The starting design was a 91-residue minibinder that laid its β-sheet against the strands of ribosome-associated translation inhibitor RaiA from Geothrix.

Target sequence: MNIQIRGIGIPPTEALAAHIERRIAFSLSRFSAQIERVVVRFSDLNGPRGGADKLCRVGFTVKGLGPDAVEARDADLYFAVDQAAEKAGRRVARMLEQAKA

Starting design: MKKVEIDLEKNPAIFLEEEIEWLDIILYEDLKGEPIIVFQYAKDIKGLSSLKIYKKLKFKSKEEALKLLKKFAKLVEKYDIEKILKEIDKQ

This is the structural model for those sequences.
């Protein structure tokens, strides 16, 4: 499964990249035959001021169905990644289920 | 700061990012095997971020779709997202 990781205003560290890859694999690897690409983007909406200001967006392209995306926000970027990865798994599952109907 | 990634081979797509904006131009085949280009646009601002399909184009052949994608590959190297969106509006 092709996973691209792109930071906007926050450069990816090795630790963050590894976390993203683990969480995306956990949530999406069962769909790997149906996923053409995953792009994970993260950014800092407010910079140093705090709050739920880290954004993680998981974009994916499902074969035959096209691109879609989910997002999550949290004060902690690692938690934003966790939440977005979980949402992505549910969205891909729903897309595939609907395509069978 | 502008970031561009272009893939014209395996899974044809263009990813363009400028500050808090991004534009993805993605070629895929639908369930009937018809080539489609989707232009997805997003802007991340305080308290709100939304991804939307900016435009969706169907083609009679993959060759025609790739021709348009290659046109945008050249444009994204030269121009900012605002100019690219105006060009998409002409499609």
């Amino acid at each position: 499964m092709n996973i691209q990781i792109r930071g906007i205003g926050i450069p990816p560290t090795e630790a963050l990249a590894a976390h993203i890859e683990r969480r995306i694999a956990f949530s999406l690897s069962r769909f790997s035959a149906q996923i053409e690409r995953v792009v994970v983007r993260f950014s800092d909406l407010n910079g140093p001021r705090g709050g739920a200001d880290k954004l993680c967006r998981v974009g994916f392209t499902v074969k035959g169905l096209g691109p879609d995306a989910v997002e999550a926000r949290d004060a902690d970027l690692y938690f934003a990644v966790d939440q977005a990865a979980e949402k992505a798994g549910r969205r891909v599952a729903r897309m595939l289920e609907q395509a069978k109907a | 700061m502008k970031k561009v990634e272009i893939d014209l081979e395996k899974n044809p797509a263009i990813f363009l990012e400028e500050e808090i904006e991004w534009l993805d131009i993605i070629l895929y085949e639908d369930l009937k095997g018809e080539p489609i280009i989707v232009f997805q646009y997003a802007k991340d601002i305080k308290g709100l971020s939304s991804l939307k399909i900016y435009k969706k184009l169907k083609f009679k052949s993959k060759e025609e779709a790739l021709k348009l994608l290659k046109k945008f590959a050249k444009l994204v190297e030269k121009y900012d997202i605002e100019k690219i969106l105006k060009e998409i509006d002409k499609q």

All structures and binding outcomes here were predicted by computer, not measured.

The binder's acidic E5, D7, E17 and D24 formed salt bridges with a group of target arginines, R6, R37 and R41, while its F15 rested on target R37 and V39. Binder I26, Y28, V38 and Q40 gathered around target P67. Each step below was compared with the reference, the best design up to that point. Residues belong to the binder unless marked as the target's.

For the Y28→I, E29→K variant, binding to the target probably deteriorated sharply. Y28 had lain along target G64 through P67, and E29 had made a backbone hydrogen bond with target G64. The variant could not be placed reliably. Isoleucine may have been too small to replace the ring, although the charge reversal could also have contributed.

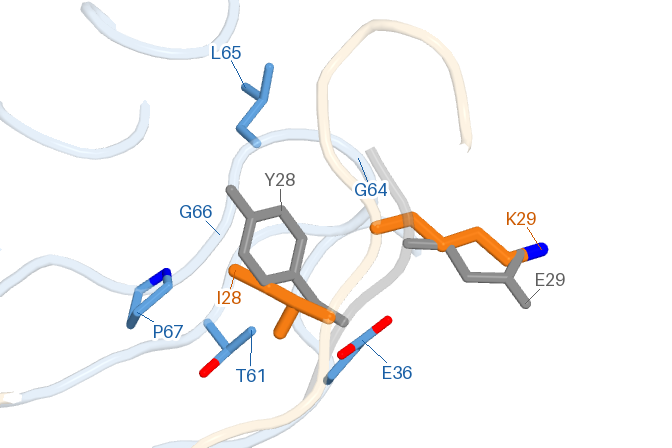
Y28→I and E29→K overlaid on the reference pose near target G64 to P67, with old side chains gray, new ones orange and target residues blue. Only one of the repeated predictions is pictured each time, with dashes for its possible hydrogen bonds; the description keeps to bonds found in a majority of the models.

Predicted affinity for the Y28→E, E34→L variant went down steeply, and no dependable binding mode emerged. E34 had made no lasting target contact, so suspicion fell on position 28, where a charged carboxylate seemed a poor substitute for a broad aromatic face.

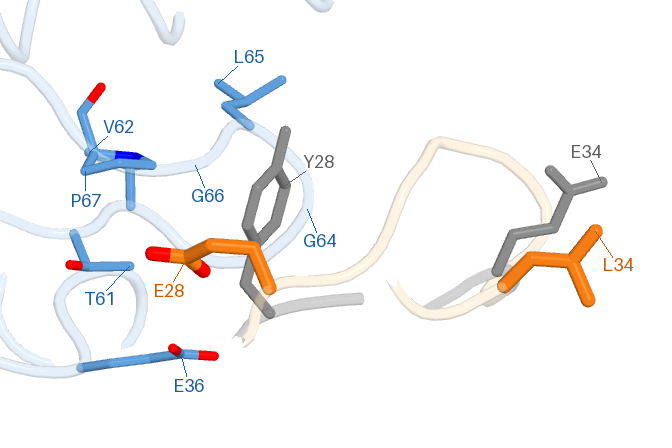
Y28→E and E34→L overlaid on the reference pose near target G64 to P67.

The E19→D, L51→M variant was scored against the reference, and its predicted binding was judged equivalent. Either acid at 19 only grazed target I8. Methionine settled against target A69, which leucine had merely brushed, but this brought no evident benefit. The starting design remained the reference.

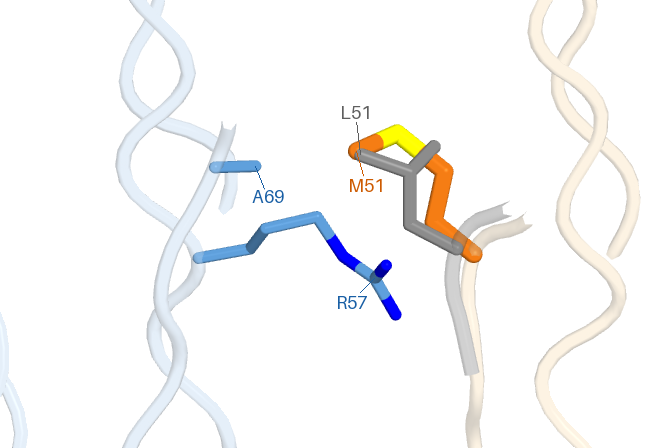
L51→M beside target R57 and A69.

For the Q40→R, I45→L variant, binding probably became much weaker. Q40 had leaned on target P67, whereas I45 had hardly reached target L45. The new arrangement was uncertain, but a long, positive side chain may have fitted badly against this arginine-rich surface.

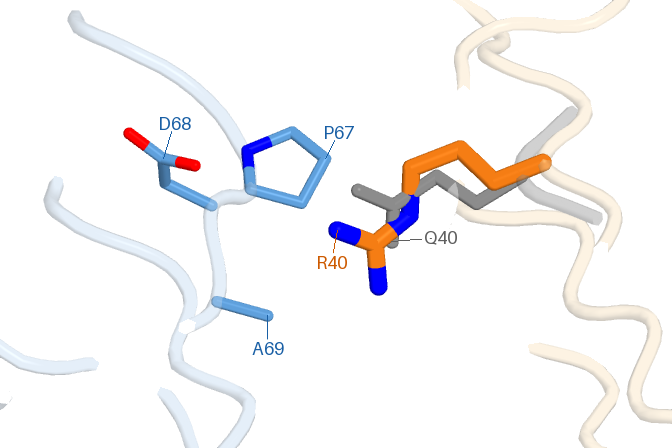
Q40→R overlaid on the reference pose near target P67, D68 and A69.

Predicted affinity for the E17→D, S50→P variant went up. Aspartate kept both salt bridges, to target R6 and R41, with a shorter, less flexible side chain, and also met target I8. Proline, like serine, only skimmed target R57, but may have stiffened its loop: L48 now rested on target R73, and S49 gained a backbone hydrogen bond to target R57. Either mutation could have been responsible, and both entered the reference.

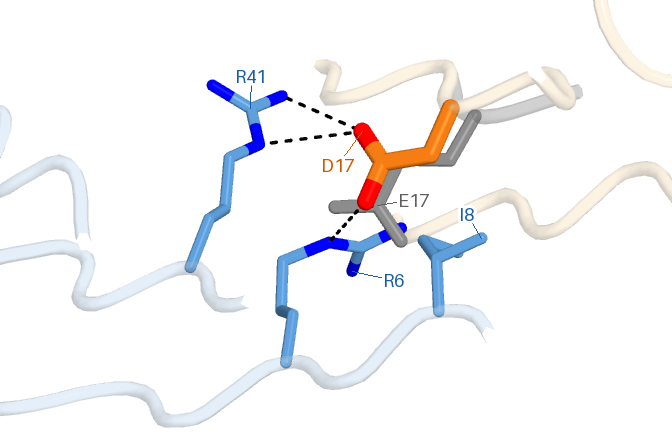
E17→D among target R6, I8 and R41.

When the W22→Q, K56→S variant was compared with this reference, its modelled binding was judged better. Tryptophan had lain against target R41 and R57. Glutamine kept the first contact and hydrogen-bonded to the second, suggesting that a polar acceptor suited these arginines. Position 56 stayed out of steady contact, while I45 and K46 gained contacts with target I8 and L45, respectively. Both mutations were carried forward.

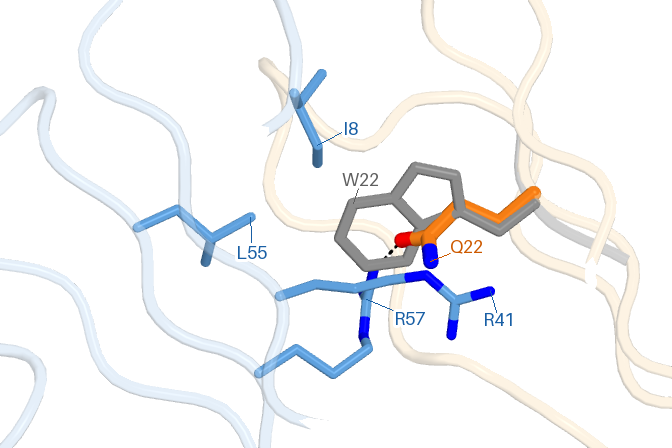
W22→Q near target R41, L55 and R57.

For the I26→F, Y28→N variant, binding probably deteriorated greatly, and the complex could not be modelled with confidence. Both original residues had touched target P67. Phenylalanine may have crowded that proline, or asparagine may have left the stretch beside it uncovered.

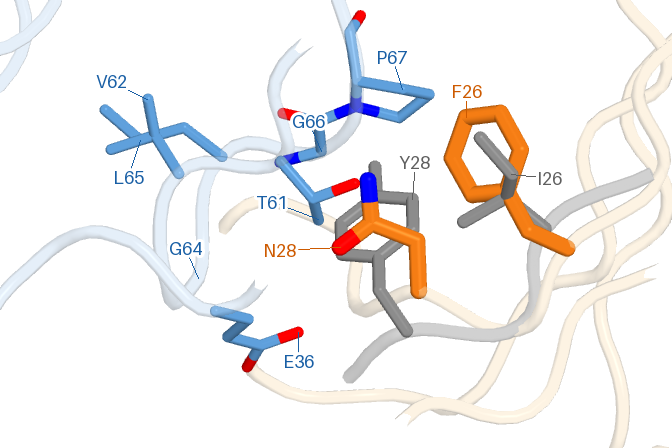
I26→F and Y28→N overlaid on the reference pose near target G64 to P67.

Predicted affinity for the E5→S, L31→K variant rose. Serine preserved the hydrogen bond to target Q4. Lysine kept the backbone hydrogen bond and packing at target G64, gave up target L65, and reached the backbone of target A99 in a helix. Its long, amine-tipped chain plausibly supplied an extra anchor, though its effect was not separated from serine's. F15 and D17 also made closer contact with the target, and this variant became the reference.

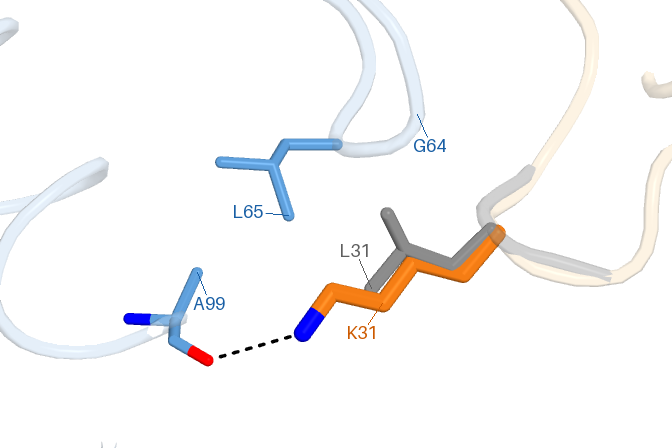
L31→K with target G64, L65 and A99.

The A13→V, D24→E variant was scored next, and its predicted binding was judged far worse, with no trustworthy placement. D24 had formed a salt bridge with target R41, and A13 had sat at the fringe of target R37. Both mutations added bulk without changing charge, so space or salt-bridge geometry may have been limiting.

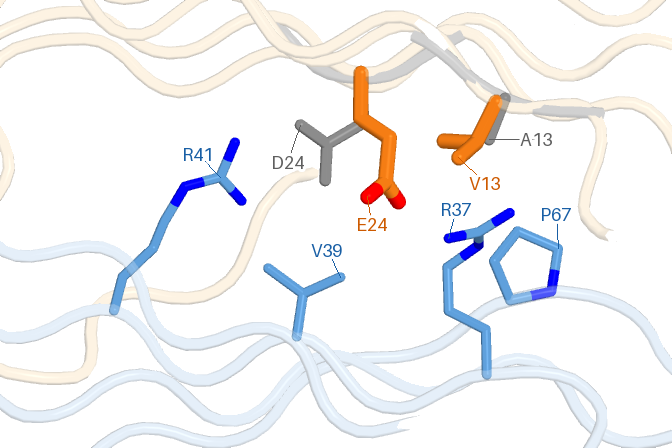
A13→V and D24→E overlaid on the reference pose near target R37, V39 and R41.

For the V4→G, Q22→P variant, binding probably weakened greatly. Proline lost glutamine's hydrogen bond to target R57 and most of its contact with target R41. V4 had only brushed target R6, yet in the variant its neighbours K3 and S5 lost their hydrogen bonds to target Q4, R6 and G7. Glycine and proline both favor β-strands poorly and may have loosened the sheet.

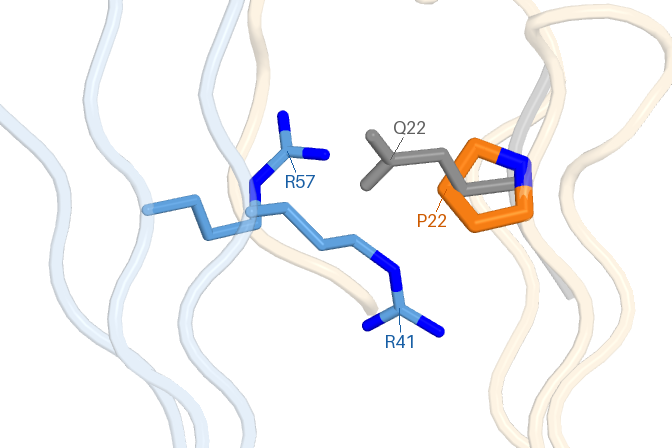
Q22→P beside target R41 and R57.

Predicted affinity for the D7→N, D17→E variant went down. Neutral asparagine lost the salt bridge and packing with target R37, whereas glutamate at 17 still paired with target R6 and R41. The missing charge at 7 was the more visible explanation, although the longer acid at 17 may also have carried a cost.

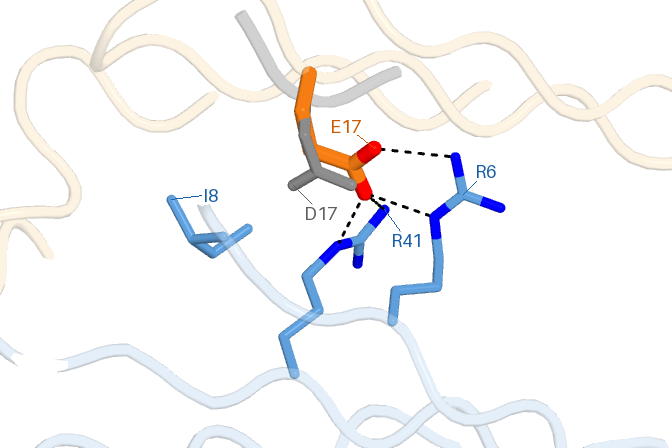
D17→E among target R6, I8 and R41.

Set against the reference, the D7→N, Q40→A variant was judged far worse in computed binding, and its position was unresolved. It removed the charge facing target R37 and trimmed a side chain touching target P67. The preceding step shared D7→N but suffered less, which suggested a role for Q40.

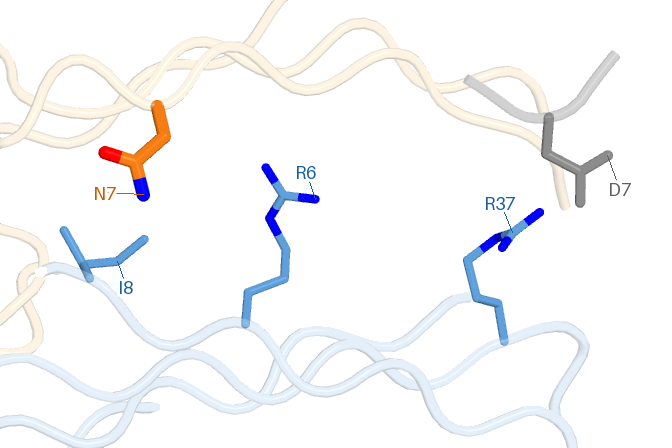
D7→N overlaid on the reference pose, with target R6, I8 and R37.

For the D17→P, K31→Y variant, binding probably deteriorated severely. No reliable complex was obtained, but proline could not supply the salt bridges to target R6 and R41, and tyrosine lacked the flexible amine that had reached target A99.

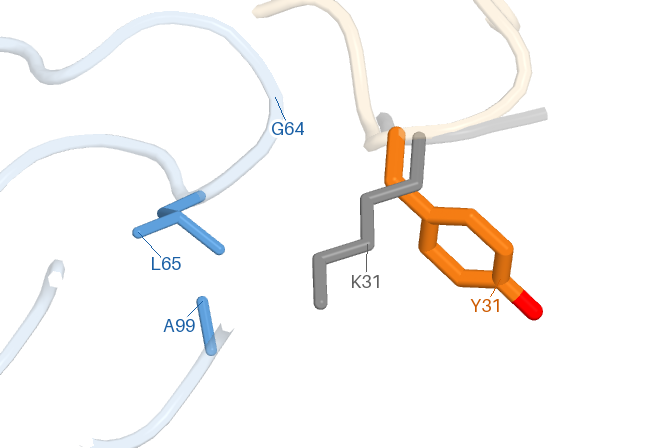
K31→Y overlaid on the reference pose near target G64, L65 and A99.

Predicted affinity for the D7→W, L51→D variant fell sharply, leaving its orientation in doubt. Tryptophan removed the acid paired with target R37. In the reference, L51 now nestled against target R57 and A69, and aspartate presumably could not replace that nonpolar surface despite the nearby positive charge.

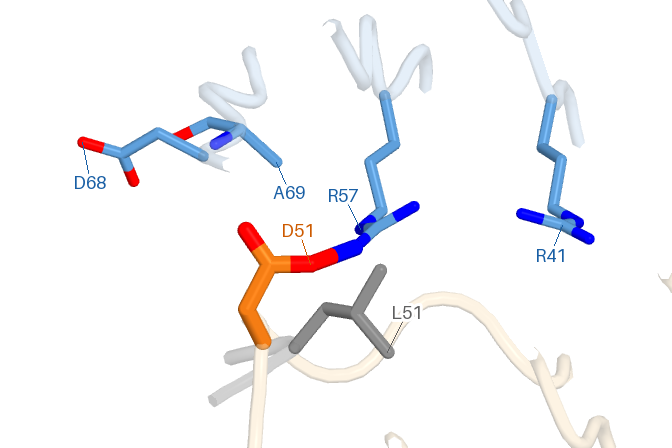
L51→D near target R57, D68 and A69.

The V4→I, K31→S variant was assessed in turn, and its expected binding was judged much worse, with no convincing fit. Isoleucine was a mild change at a position scarcely touching target R6. Serine was probably too short to reach target A99, but leucine had also lacked that bond, so the contacts did not fully explain so large a loss.

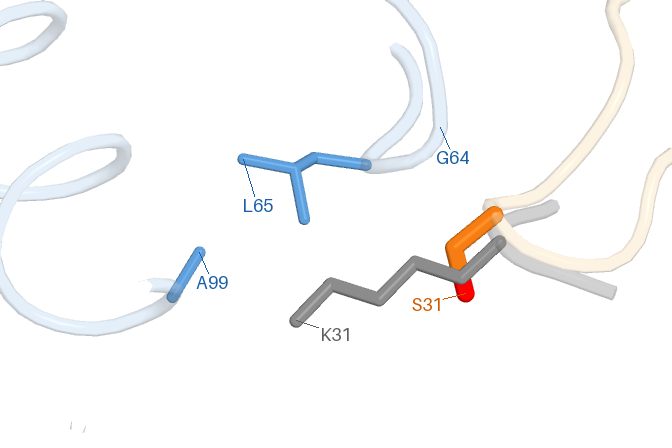
K31→S overlaid on the reference pose near target G64, L65 and A99.

For the E29→T, L51→F variant, binding probably persisted about unchanged. Phenylalanine maintained leucine's contacts with target R57 and A69. The backbone hydrogen bonds from position 29 to target G64 and from S49 to target R57 disappeared without evident net cost. The reference was retained.

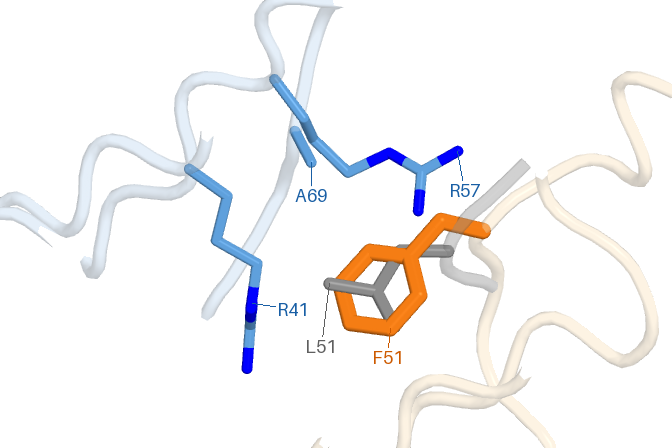
L51→F near target R41, R57 and A69.

Predicted affinity for the L16→V, L51→A variant dropped steeply. Position 16 remained marginal to target R41, but its neighbours F15 and D17 lost packing against target R6 and R41, respectively. Alanine gave up target R57 and A69. Its new backbone hydrogen bond to target E71, and a contact between M1 and target I8, apparently did not compensate.

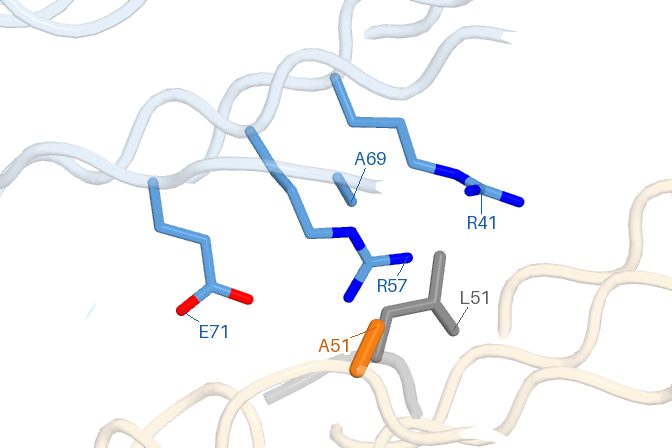
L51→A near target R57, A69 and E71.

The D30→E, L48→Y variant was weighed against the reference, and its predicted binding was judged far worse. D30 had only grazed target G64, while L48 had fitted against target L55 and R73. Tyrosine may have been too bulky there, though the variant's placement was too uncertain to tell.

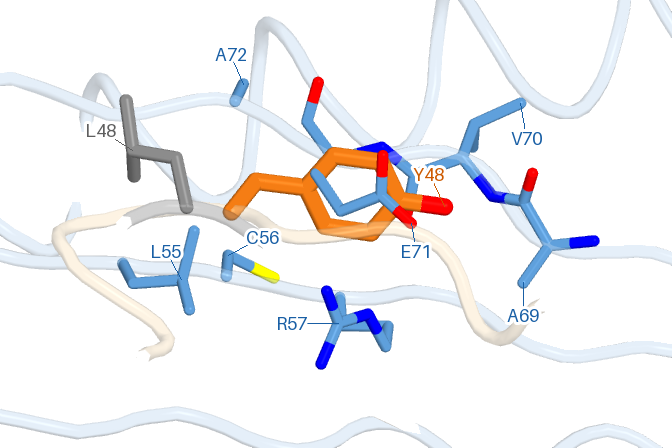
L48→Y overlaid on the reference pose near target L55, R57 and E71.

The best design overall combined E5→S, E17→D, W22→Q, L31→K, S50→P and K56→S. Its predicted binding was far better than the starting design's, and its interface was modelled with confidence.

Final design: MKKVSIDLEKNPAIFLDEEIEQLDIILYEDKKGEPIIVFQYAKDIKGLSPLKIYKSLKFKSKEEALKLLKKFAKLVEKYDIEKILKEIDKQ

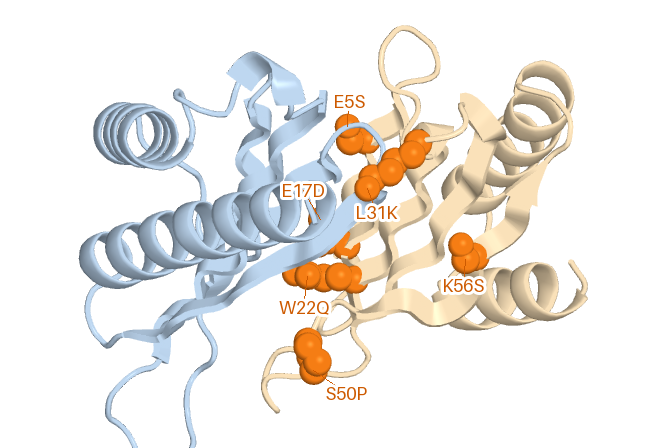
The final complex, with the target pale blue, the binder pale orange and the mutated side chains as orange spheres.

Because mutations came in pairs, the preferences of single positions remained inferences. The predictions favored acids facing target R6, R37 and R41, with aspartate at 7, 17 and 24, and a hydrogen-bonding glutamine at 22 for target R57. They favored keeping aromatic Y28 along target G64 to P67, supported by I26 and Q40, with a long lysine at 31 reaching target A99. A small polar residue sufficed at 5, while K3, N11, F15 and V38 made contacts that were never tested by mutation.

In the loop, the predictions favored leucine at 48, proline at 50 and a sizeable hydrophobic residue at 51, where leucine, methionine and phenylalanine all served. The changes to avoid were removing the ring at 28, neutralizing the aspartates, adding bulk at 24, 26, 40 or 48, shrinking 31, 40 or 51, and placing glycine or proline in the interface strands.